Recognizing a hydrophobic helical surface on a Phaeocystidibacter acyltransferase

A surface made mostly of hydrocarbon offers a binder much to bury but little to steer by. Nonpolar side chains gain from being shielded from water, yet they lack the directionality of hydrogen bonds, so recognition depends heavily on shape. The site considered here, on an acyltransferase from Phaeocystidibacter, poses this problem: its short helices and adjoining loops display aliphatic and aromatic groups, with a few polar ones among them. The binder is a helical miniprotein of 64 residues.

The target sequence, which may be one domain of the enzyme, is: MQLITAWLPDNKFTIRVRGLLVSPFIKKAGKNFTLAGGVTINGPQGLELGDNVYFARGTWLNAKAGIQIGDNVLFGPNVVISTAQHVYKDGAFNTGHNIFAPVSIGSGSWLAANVTVKCGVRIGEGCLVASNSSVVKDTPKGMIMAGVPAKPIKENVDGEGDTYVGVLSHNSDNNG

The starting binder is: SDLWSDAELRFLFRQLKYHINKAKDAGDDEAYRKFTNAFNGLADLVMESYGISEDEMQALLRGV

Predicted starting complex, target first:
């Protein structure tokens, strides 16, 4: 599913309009659901999300086997989550053997730009998954995760930026 | 950059109204509530973002 408003610019108004338009098509949406243009949601009746969830531009979801997202979750650009994977059988991946497994993202988490999430993964509450990471196993709550495959780097604590992520550099940047 | 024109806004409200009416005709109470909430939420957002009154909003929605 893709919105007919995908071509419009992203601003405070258009991201809220998109959230209002998508909400009736998904299984559950909380308050203040927002999304940028170019977001793809396949299997929207498998998608549940809490309050204050944002999808940035280019994020692609396959929710056919269920995606559950808590409250206060941010998705950076081009995040990819699939609830399906092909299985190698009889020398190929296209032999009709597939795994379908749900994904969950705990409240307060942020998946930064270009993160991928394997089917069946549970991401804990309060996690930061650094840009360009590949999450292939469940994450403990409260962790900064990074890498391919993603591994725990350190605990995610209030007010602390992490050089792996780079997102708080502007808040703590006193170069001016 | 442009806020949406009256015609663009009316188009979105007509799309939501279509789904409201389709849900009502099918007796689908959950879809009816969801699309009605989206319709009312969009109206509230337009009033907030454009700084217009309820009377101006009703004028915009005439024929929707």
């Amino acid at each position: 599913m893709q919105l007919i408003t995908a071509w419009l610019p992203d601003n405070k108004f258009t991201i809220r309009v998109r959230g209002l338009l998508v909400s009736p098509f998904i299984k559950k949406a909380g308050k203040n659901f927002t999304l940028a243009g170019g977001v793809t949601i396949n299997g929207p009746q498998g998608l549940e999300l809490g309050d204050n969830v944002y999808f940035a531009r280019g994020t692609w979801l396959n929710a056919k086997a269920g995606i559950q997202i808590g409250d206060n979750v941010l998705f950076g650009p081009n995040v990819v989550i699939s609830t399906a994977q092909h299985v190698y059988k009889d020398g190929a991946f296209n032999t009709g053997h597939n795994i379908f497994a749900p994904v969950s993202i705990g409240s307060g988490s942020w998946l930064a730009a270009n993160v991928t999430v394997k089917c069946g993964v549970r991401i804990g509450e309060g996690c930061l998954v650094a840009s360009n990471s590949s999450v292939v196993k469940d994450t403990p709550k409260g962790m900064i995760m990074a890498g391919v495959p993603a591994k725990p780097i350190k605990e995610n604590v209030d007010g602390e930026g992490d050089t792996y992520v780079g997102v708080l550099s502007h808040n703590s940047d006193n170069n001016g | 950059s442009d806020l949406w024109s009256d015609a663009e806004l009316r188009f979105l409200f007509r799309q939501l109204k279509y789904h409201i009416n389709k849900a009502k005709d099918a007796g689908d109470d959950e879809a009816y509530r969801k699309f009605t909430n989206a319709f009312n939420g969009l109206a509230d957002l337009v009033m907030e973002s454009y700084g217009i009154s309820e009377d101006e909003m009703q004028a915009l929605l005439r024929g929707v």

All structures here are computed, and every effect comes from comparing modelled interfaces, with nothing measured in the laboratory.

In the starting complex, the binder's Trp4 reaches from an N-terminal loop to the target's Thr5, Leu8, Phe13, Thr14 and Val17. On the binder's first helix, Phe11, Leu16 and His19 meet the target's Ile4, Leu21 and Phe25, respectively. On its second helix, Lys34, Phe35 and Ala38 gather around the target's Pro24, and Lys34 also hydrogen bonds to the backbone of the target's Ile26 and Lys27. Farther along, the binder's Leu42, Leu45, Val46, Ser49 and Tyr50 together cover the target's Phe13, Arg16, Val17 and Leu20, while its Glu48 forms a salt bridge with that arginine. Each variant is made from the best design so far, called the incumbent, and is judged against it.

The swap L12Y, in the binder's first helix, is predicted to leave binding about the same. Leu12 only grazes the target's Thr5, Val17 and Leu21, whereas the larger tyrosine rests against Thr5, Leu8 and Leu21. The position evidently has room for a ring, but the closer contact brings no computed advantage, and the starting design remains the incumbent.

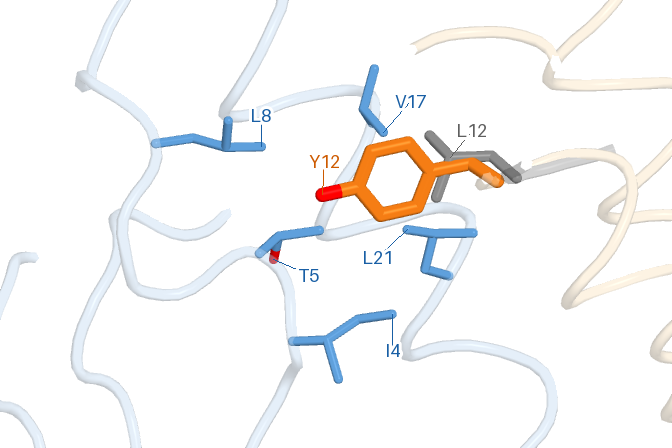
L12Y near the target's Thr5, Leu8 and Leu21, with the old side chain in gray, the new one in orange and target residues in blue. Each close-up shows one of several predicted models, with close polar atoms joined by dashes; the discussion ignores those that don't recur across predictions.

With Q15F, one turn along the same helix, the design is predicted to bind better. Gln15 has no consistent partner on the target, while phenylalanine lies against both Ile4 and Phe25. The likely reason is that a nonpolar ring can shield these two hydrophobic target residues without the cost of stripping water from an amide. This variant becomes the incumbent.

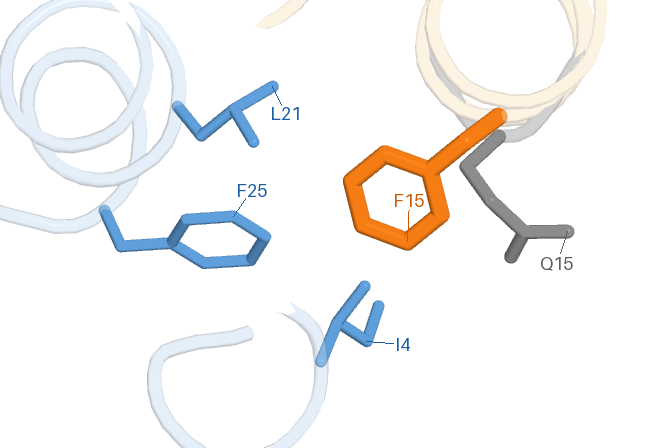
Q15F with the target's Ile4, Leu21 and Phe25.

The pair L42I/L45F, in the second helix, is computed to be unfavorable. Binder residue 42 trades the target's Val17 for Leu21 while keeping Leu20, and Phe45 meets the same target residues as Leu45: Phe13, Arg16, Val17 and Leu20. Elsewhere, the binder's Asp2 gains a backbone hydrogen bond to the target's Asn11 and its Trp4 gains a hydrogen bond to the target's Thr14, but the salt bridge from Glu48 disappears. Both swaps preserve hydrophobicity, which suggests a problem of shape, though this variant cannot say which is responsible. Both leucines stay.

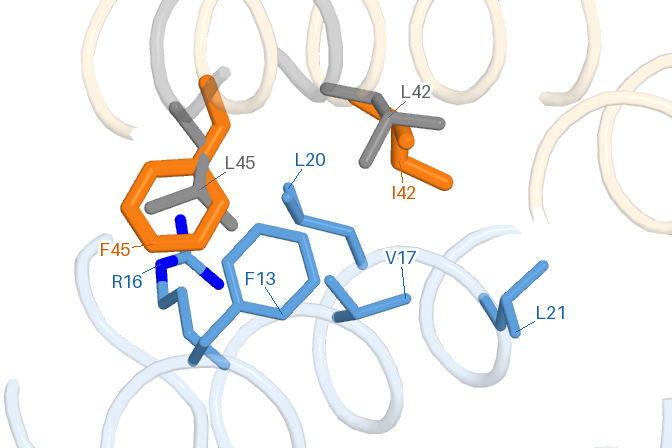
L42I/L45F with the target's Phe13, Arg16, Val17, Leu20 and Leu21.

Predicted binding is essentially unchanged by Y32F. This residue of the binder's second helix makes no lasting contact with the target in either form, so removing its hydroxyl has little to act on. The incumbent keeps its tyrosine.

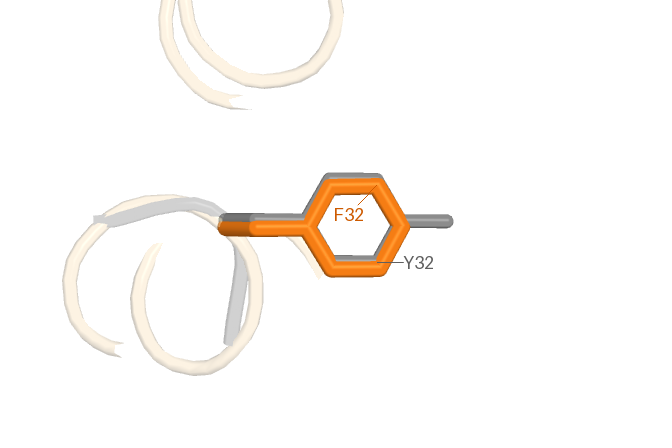
Y32F on the binder, with no target residue near enough to be drawn.

The variant H19V/Y50T is predicted to bind far worse. In the incumbent, His19 lies on the target's Phe25 and Tyr50 on its Phe13, toward opposite ends of the site. The variant has no reliable modelled placement on the target, so its contacts cannot be read. Both swaps replace a flat ring with a short, beta-branched side chain, which has less reach and is generally a poor helix former. Either could account for the loss, and neither is kept.

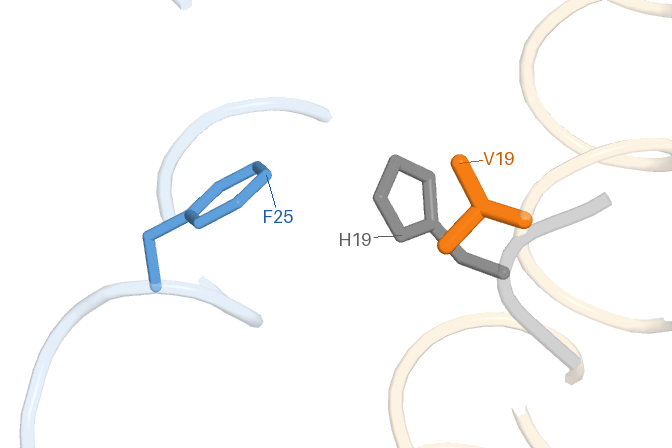
H19V with the target's Phe25.

A59E, in the binder's third helix, is computed to be neutral. Neither alanine nor glutamate engages the target, so the added charge presumably stays in water. The binder's Phe15 picks up a contact with the target's Met1 in this model, without evident benefit, and the incumbent stands.

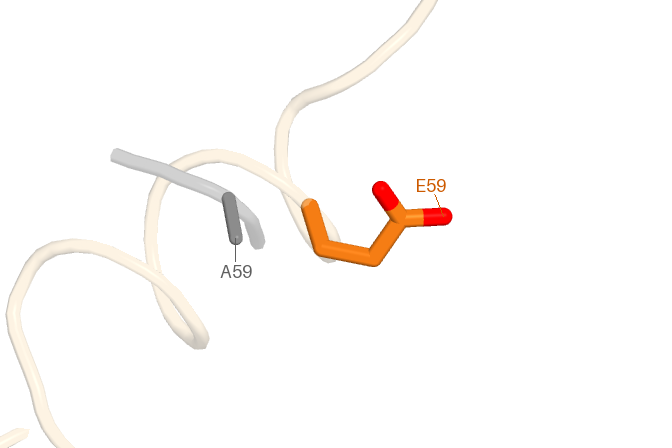
A59E on the binder, where no target residue lies close enough to appear.

Made alone, L45F is predicted to bind worse. The ring again meets the target's Phe13, Arg16, Val17 and Leu20, just as leucine does, and the salt bridge between the binder's Glu48 and the target's Arg16 is again lost. This swap is therefore enough to do harm without L42I. A broad, rigid ring may fit less comfortably among these residues than leucine does, although the contacts do not show whether the broken bridge is a cause or a side effect. Leu45 is retained.

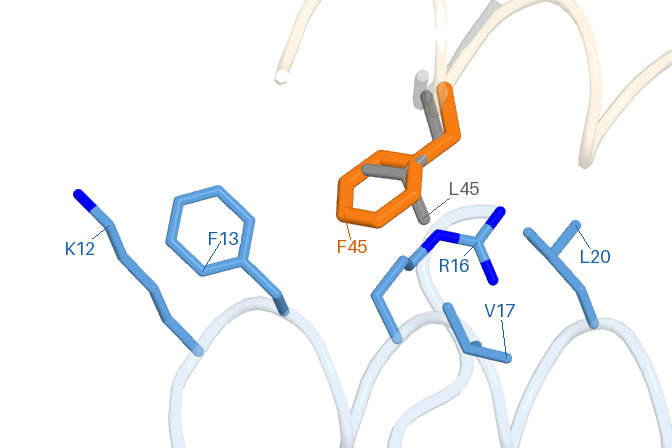
L45F with the target's Lys12, Phe13, Arg16, Val17 and Leu20.

For F35Y/Y50S, the computed effect is strongly unfavorable. The binder's Phe35 normally sits against the target's Pro24 and Phe25, and its Tyr50 against Phe13, but the variant cannot be positioned with confidence. One swap adds a hydroxyl at a nonpolar contact, and the other removes a ring altogether. This variant shares the loss of Tyr50 with H19V/Y50T, which casts suspicion on that change without isolating it. The incumbent is unchanged.

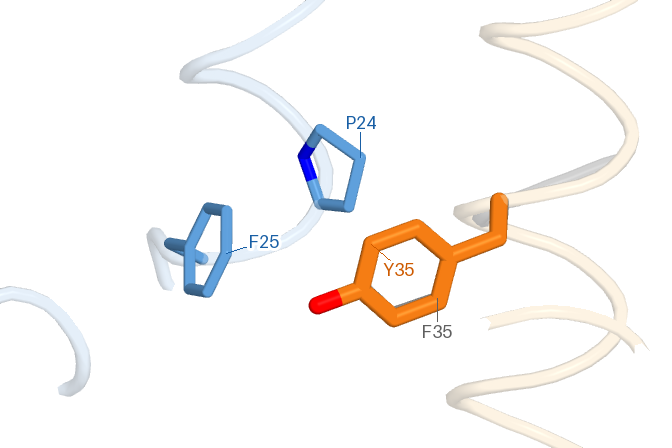
F35Y with the target's Pro24 and Phe25.

The combination W4L/E54R is predicted to bind better. In the incumbent, the binder's Trp4 touches the target's Leu8, Phe13 and Thr14; leucine keeps Leu8 and Phe13 and gives up Thr14. Residue 54, in the binder's third helix, has no regular target contact as either glutamate or arginine. Meanwhile the binder's Glu8 and Phe11 both come to rest on the target's Trp7, and its Asp2 makes a backbone hydrogen bond to the target's Asn11.

A smaller side chain at position 4 may let this end of the binder settle more closely around the target's loop. The charge reversal could also contribute, through the binder's fold or at long range, so the credit belongs to the pair. Both swaps enter the new incumbent, in which the binder's Leu12 also touches the target's Trp7 and its Leu3 touches Phe13.

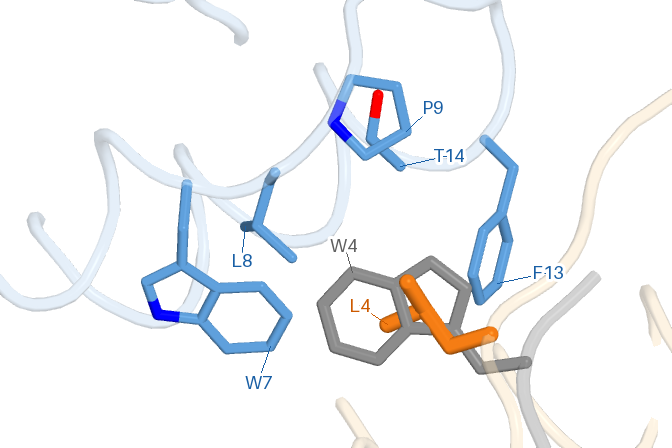
W4L with the target's Trp7, Leu8, Pro9, Phe13 and Thr14.

D2L, in the binder's N-terminal loop, makes no appreciable difference to predicted binding. The backbone hydrogen bond to the target's Asn11 persists with leucine, as is reasonable for an interaction that does not appear to rely on the binder's side chain. Asp2 stays.

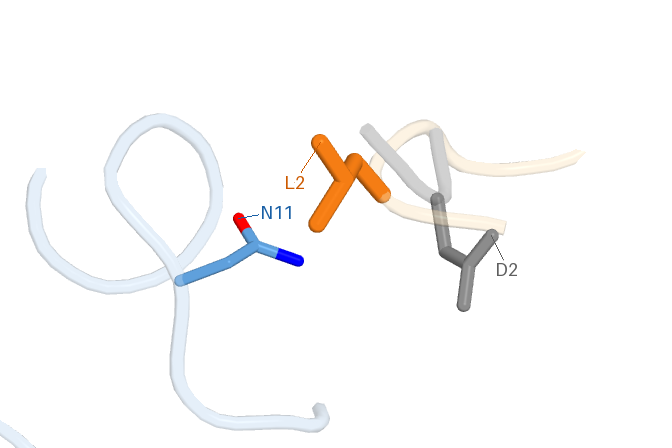
D2L with the target's Asn11.

The swap L4H is computed to be unfavorable. Leucine nestles against the target's Leu8 and Phe13, whereas histidine finds no stable partner. The binder also loses the hydrogen bond from Asp2 to the target's Asn11, along with the contacts of Phe11 and Leu12 with the target's Trp7. A polar imidazole seems a poor match for this greasy spot, and the wider losses suggest that Leu4 helps hold its neighbors in place. The leucine is kept.

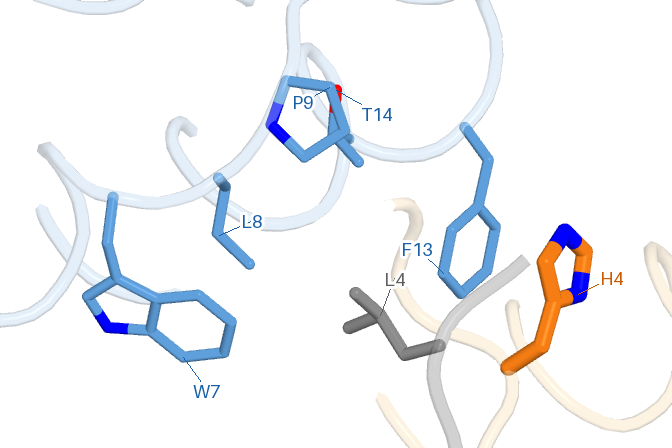
L4H with the target's Trp7, Leu8, Pro9, Phe13 and Thr14.

With L4F/L12K, the design is predicted to bind much worse. Phe4 keeps the target's Leu8 and Phe13 and adds Thr14 and Val17, resembling the original tryptophan. Lys12 leaves the target's Trp7 and lies against Val17 and Leu21. The binder's Glu8 and Phe11 also lose Trp7, and its Phe15 loses the target's Ile4. A bulky ring at position 4 may disturb the arrangement around Trp7, and a charged lysine beside hydrocarbon may carry a cost of its own. The two cannot be separated here, and neither is adopted.

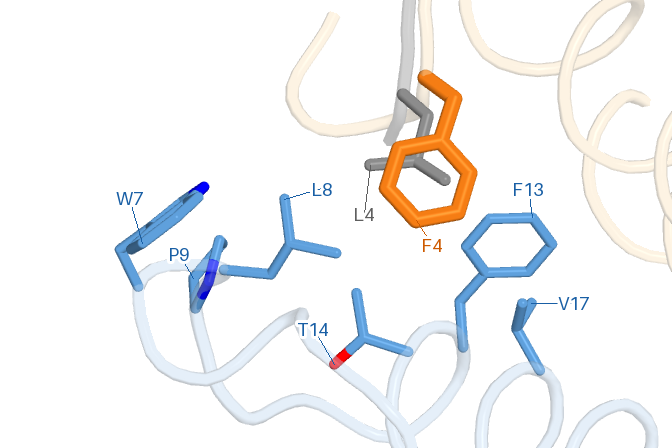
L4F with the target's Trp7, Leu8, Phe13, Thr14 and Val17.

L12F is predicted to bind about as well as the incumbent. Phenylalanine preserves leucine's contact with the target's Trp7 and extends to Leu8 and Leu21. The binder's Phe15 gains the target's Met1, but its Phe11 loses Trp7. As with tyrosine earlier, a ring is tolerated without being rewarded, perhaps because gains and losses offset each other. Leu12 remains.

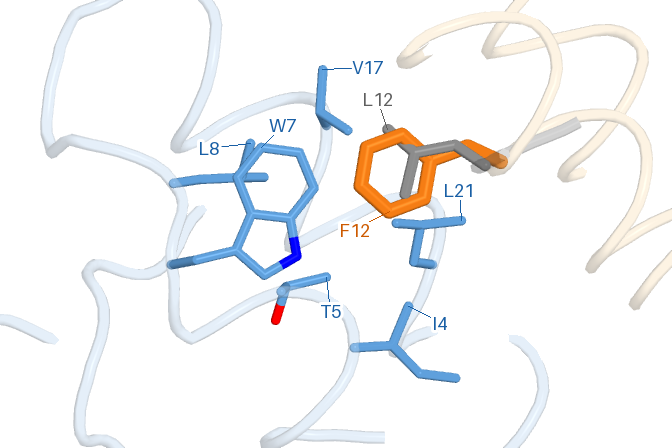
L12F with the target's Trp7, Leu8 and Leu21.

A large unfavorable effect is computed for E8A/F35N. Alanine at binder position 8 still touches the target's Trp7, although the binder's Leu12 no longer does. Asn35 keeps the target's Pro24 but loses Phe25, and the binder's Phe15 gains Met1 on the target. Putting a small amide where a ring covered two nonpolar residues is a plausible source of the damage, but the shortening of Glu8 may share in it. Both swaps are discarded.

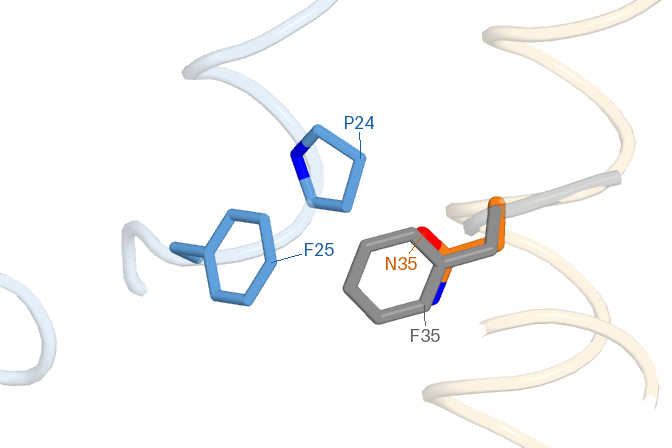
F35N with the target's Pro24 and Phe25.

The variant K34A/L45R is predicted to bind far worse. It yields no dependable model of the complex, so any explanation must come from the incumbent's contacts. Alanine cannot supply the side-chain hydrogen bonds that lysine can offer the backbone of the target's Ile26 and Lys27, and it has less surface to lay on Pro24. Arginine at binder position 45 would bring a charge among the target's Phe13, Val17 and Leu20, next to the like-charged Arg16. Either swap could be costly, and the incumbent keeps Lys34 and Leu45.

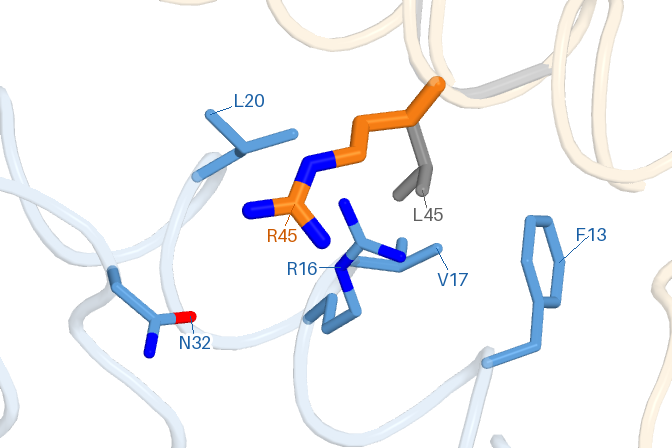
L45R, with the variant superimposed on the incumbent's pose, beside the target's Phe13, Arg16, Val17 and Leu20.

Binding is predicted to be worse with E8F/F35M. The binder's Phe8 contacts the target's Leu8 where glutamate contacted Trp7, and the binder's Phe11 and Leu12 lose Trp7 as well. Met35 retains both of phenylalanine's partners on the target, Pro24 and Phe25. The visible disruption thus centers on Trp7, though a flexible methionine may also be a weaker partner than the ring it replaces. Neither swap is carried forward.

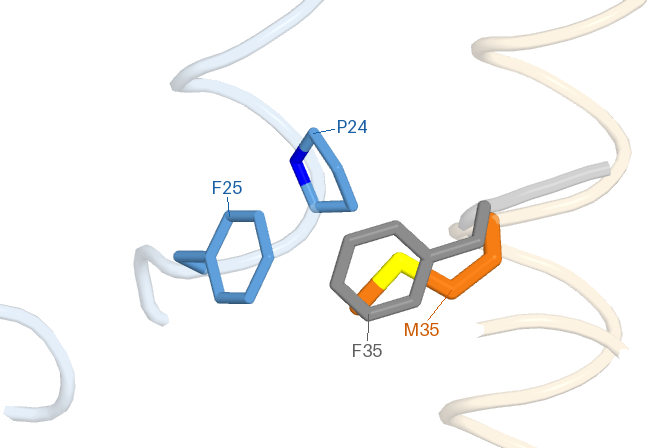
F35M with the target's Pro24 and Phe25.

E48D is computed to be neither favorable nor unfavorable. Aspartate, shorter by a methylene group, loses the salt bridge to the target's Arg16 and makes no other steady contact. The bridge appears to be worth little, as is common for ion pairs that compete with water. This also argues that the penalty for L45F arises from something other than the lost bridge, possibly the fit of the ring itself. Glu48 stays in the incumbent.

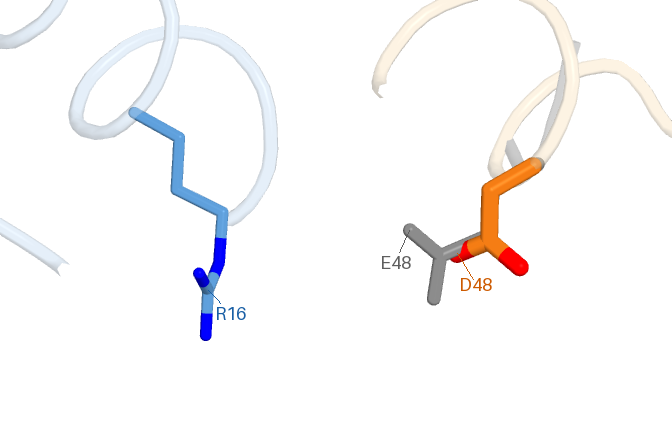
E48D with the target's Arg16.

The pair L3K/F15N is predicted to bind worse. The binder's Leu3 leans on the target's Phe13, a contact that lysine does not maintain. Asn15 still touches the target's Ile4 but not Phe25. In addition, the binder's Phe11 loses Ile4 and its Asp2 loses the hydrogen bond to the target's Asn11. The result agrees with the earlier preference for phenylalanine over an amide at position 15, although L3K may contribute. Both swaps are set aside.

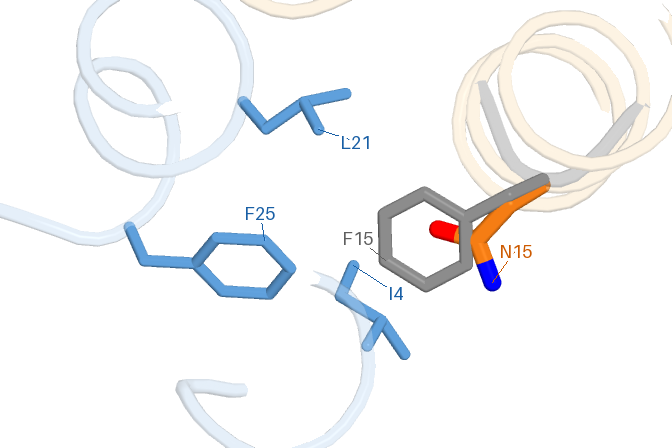
F15N with the target's Ile4, Leu21 and Phe25.

The best design overall carries W4L/Q15F/E54R. It is predicted to bind far better than the starting design, and its interface is modelled with confidence.

Its sequence is: SDLLSDAELRFLFRFLKYHINKAKDAGDDEAYRKFTNAFNGLADLVMESYGISRDEMQALLRGV

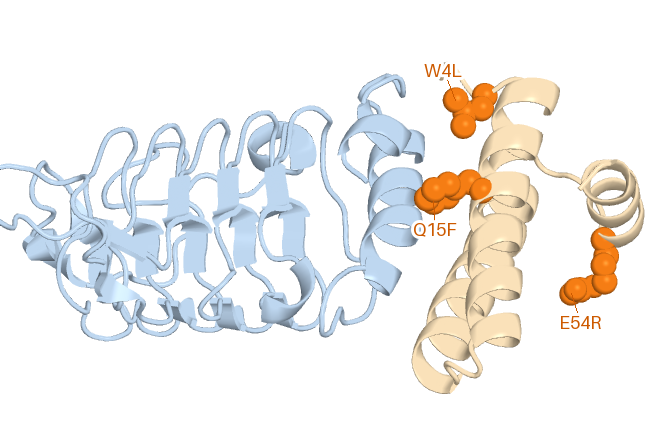
The final complex, with the target in pale blue, the binder in pale orange and the side chains that differ from the start as orange spheres.

For this target, the predictions favor nonpolar side chains matched in size and shape to each part of the surface. The clearest preferences, each supported by a single swap, are phenylalanine over glutamine at binder position 15, spanning the target's Ile4 and Phe25; leucine over phenylalanine at 45, among the target's Phe13, Arg16, Val17 and Leu20; and leucine over histidine at 4, against the target's Leu8 and Phe13. Leu4, introduced together with Arg54, accompanies an arrangement in which the binder's Glu8, Phe11 and Leu12 all meet the target's Trp7.

On the weaker evidence of paired swaps, the predictions also favor keeping the binder's His19 and Phe35 against the target's Phe25, its Tyr50 and Leu3 against Phe13, and its Lys34 by Pro24 and the backbone that follows. Binder position 12 accepts leucine or an aromatic ring, while the swaps tried at 2, 32, 48 and 59 matter little, even when a salt bridge is lost. The changes that the predictions disfavor are polar or charged groups placed at the hydrophobic contacts, shortened side chains where rings cover the target's phenylalanines, and added bulk at 45 and perhaps at 4, where touching as many target residues, or more, does not ensure a better fit.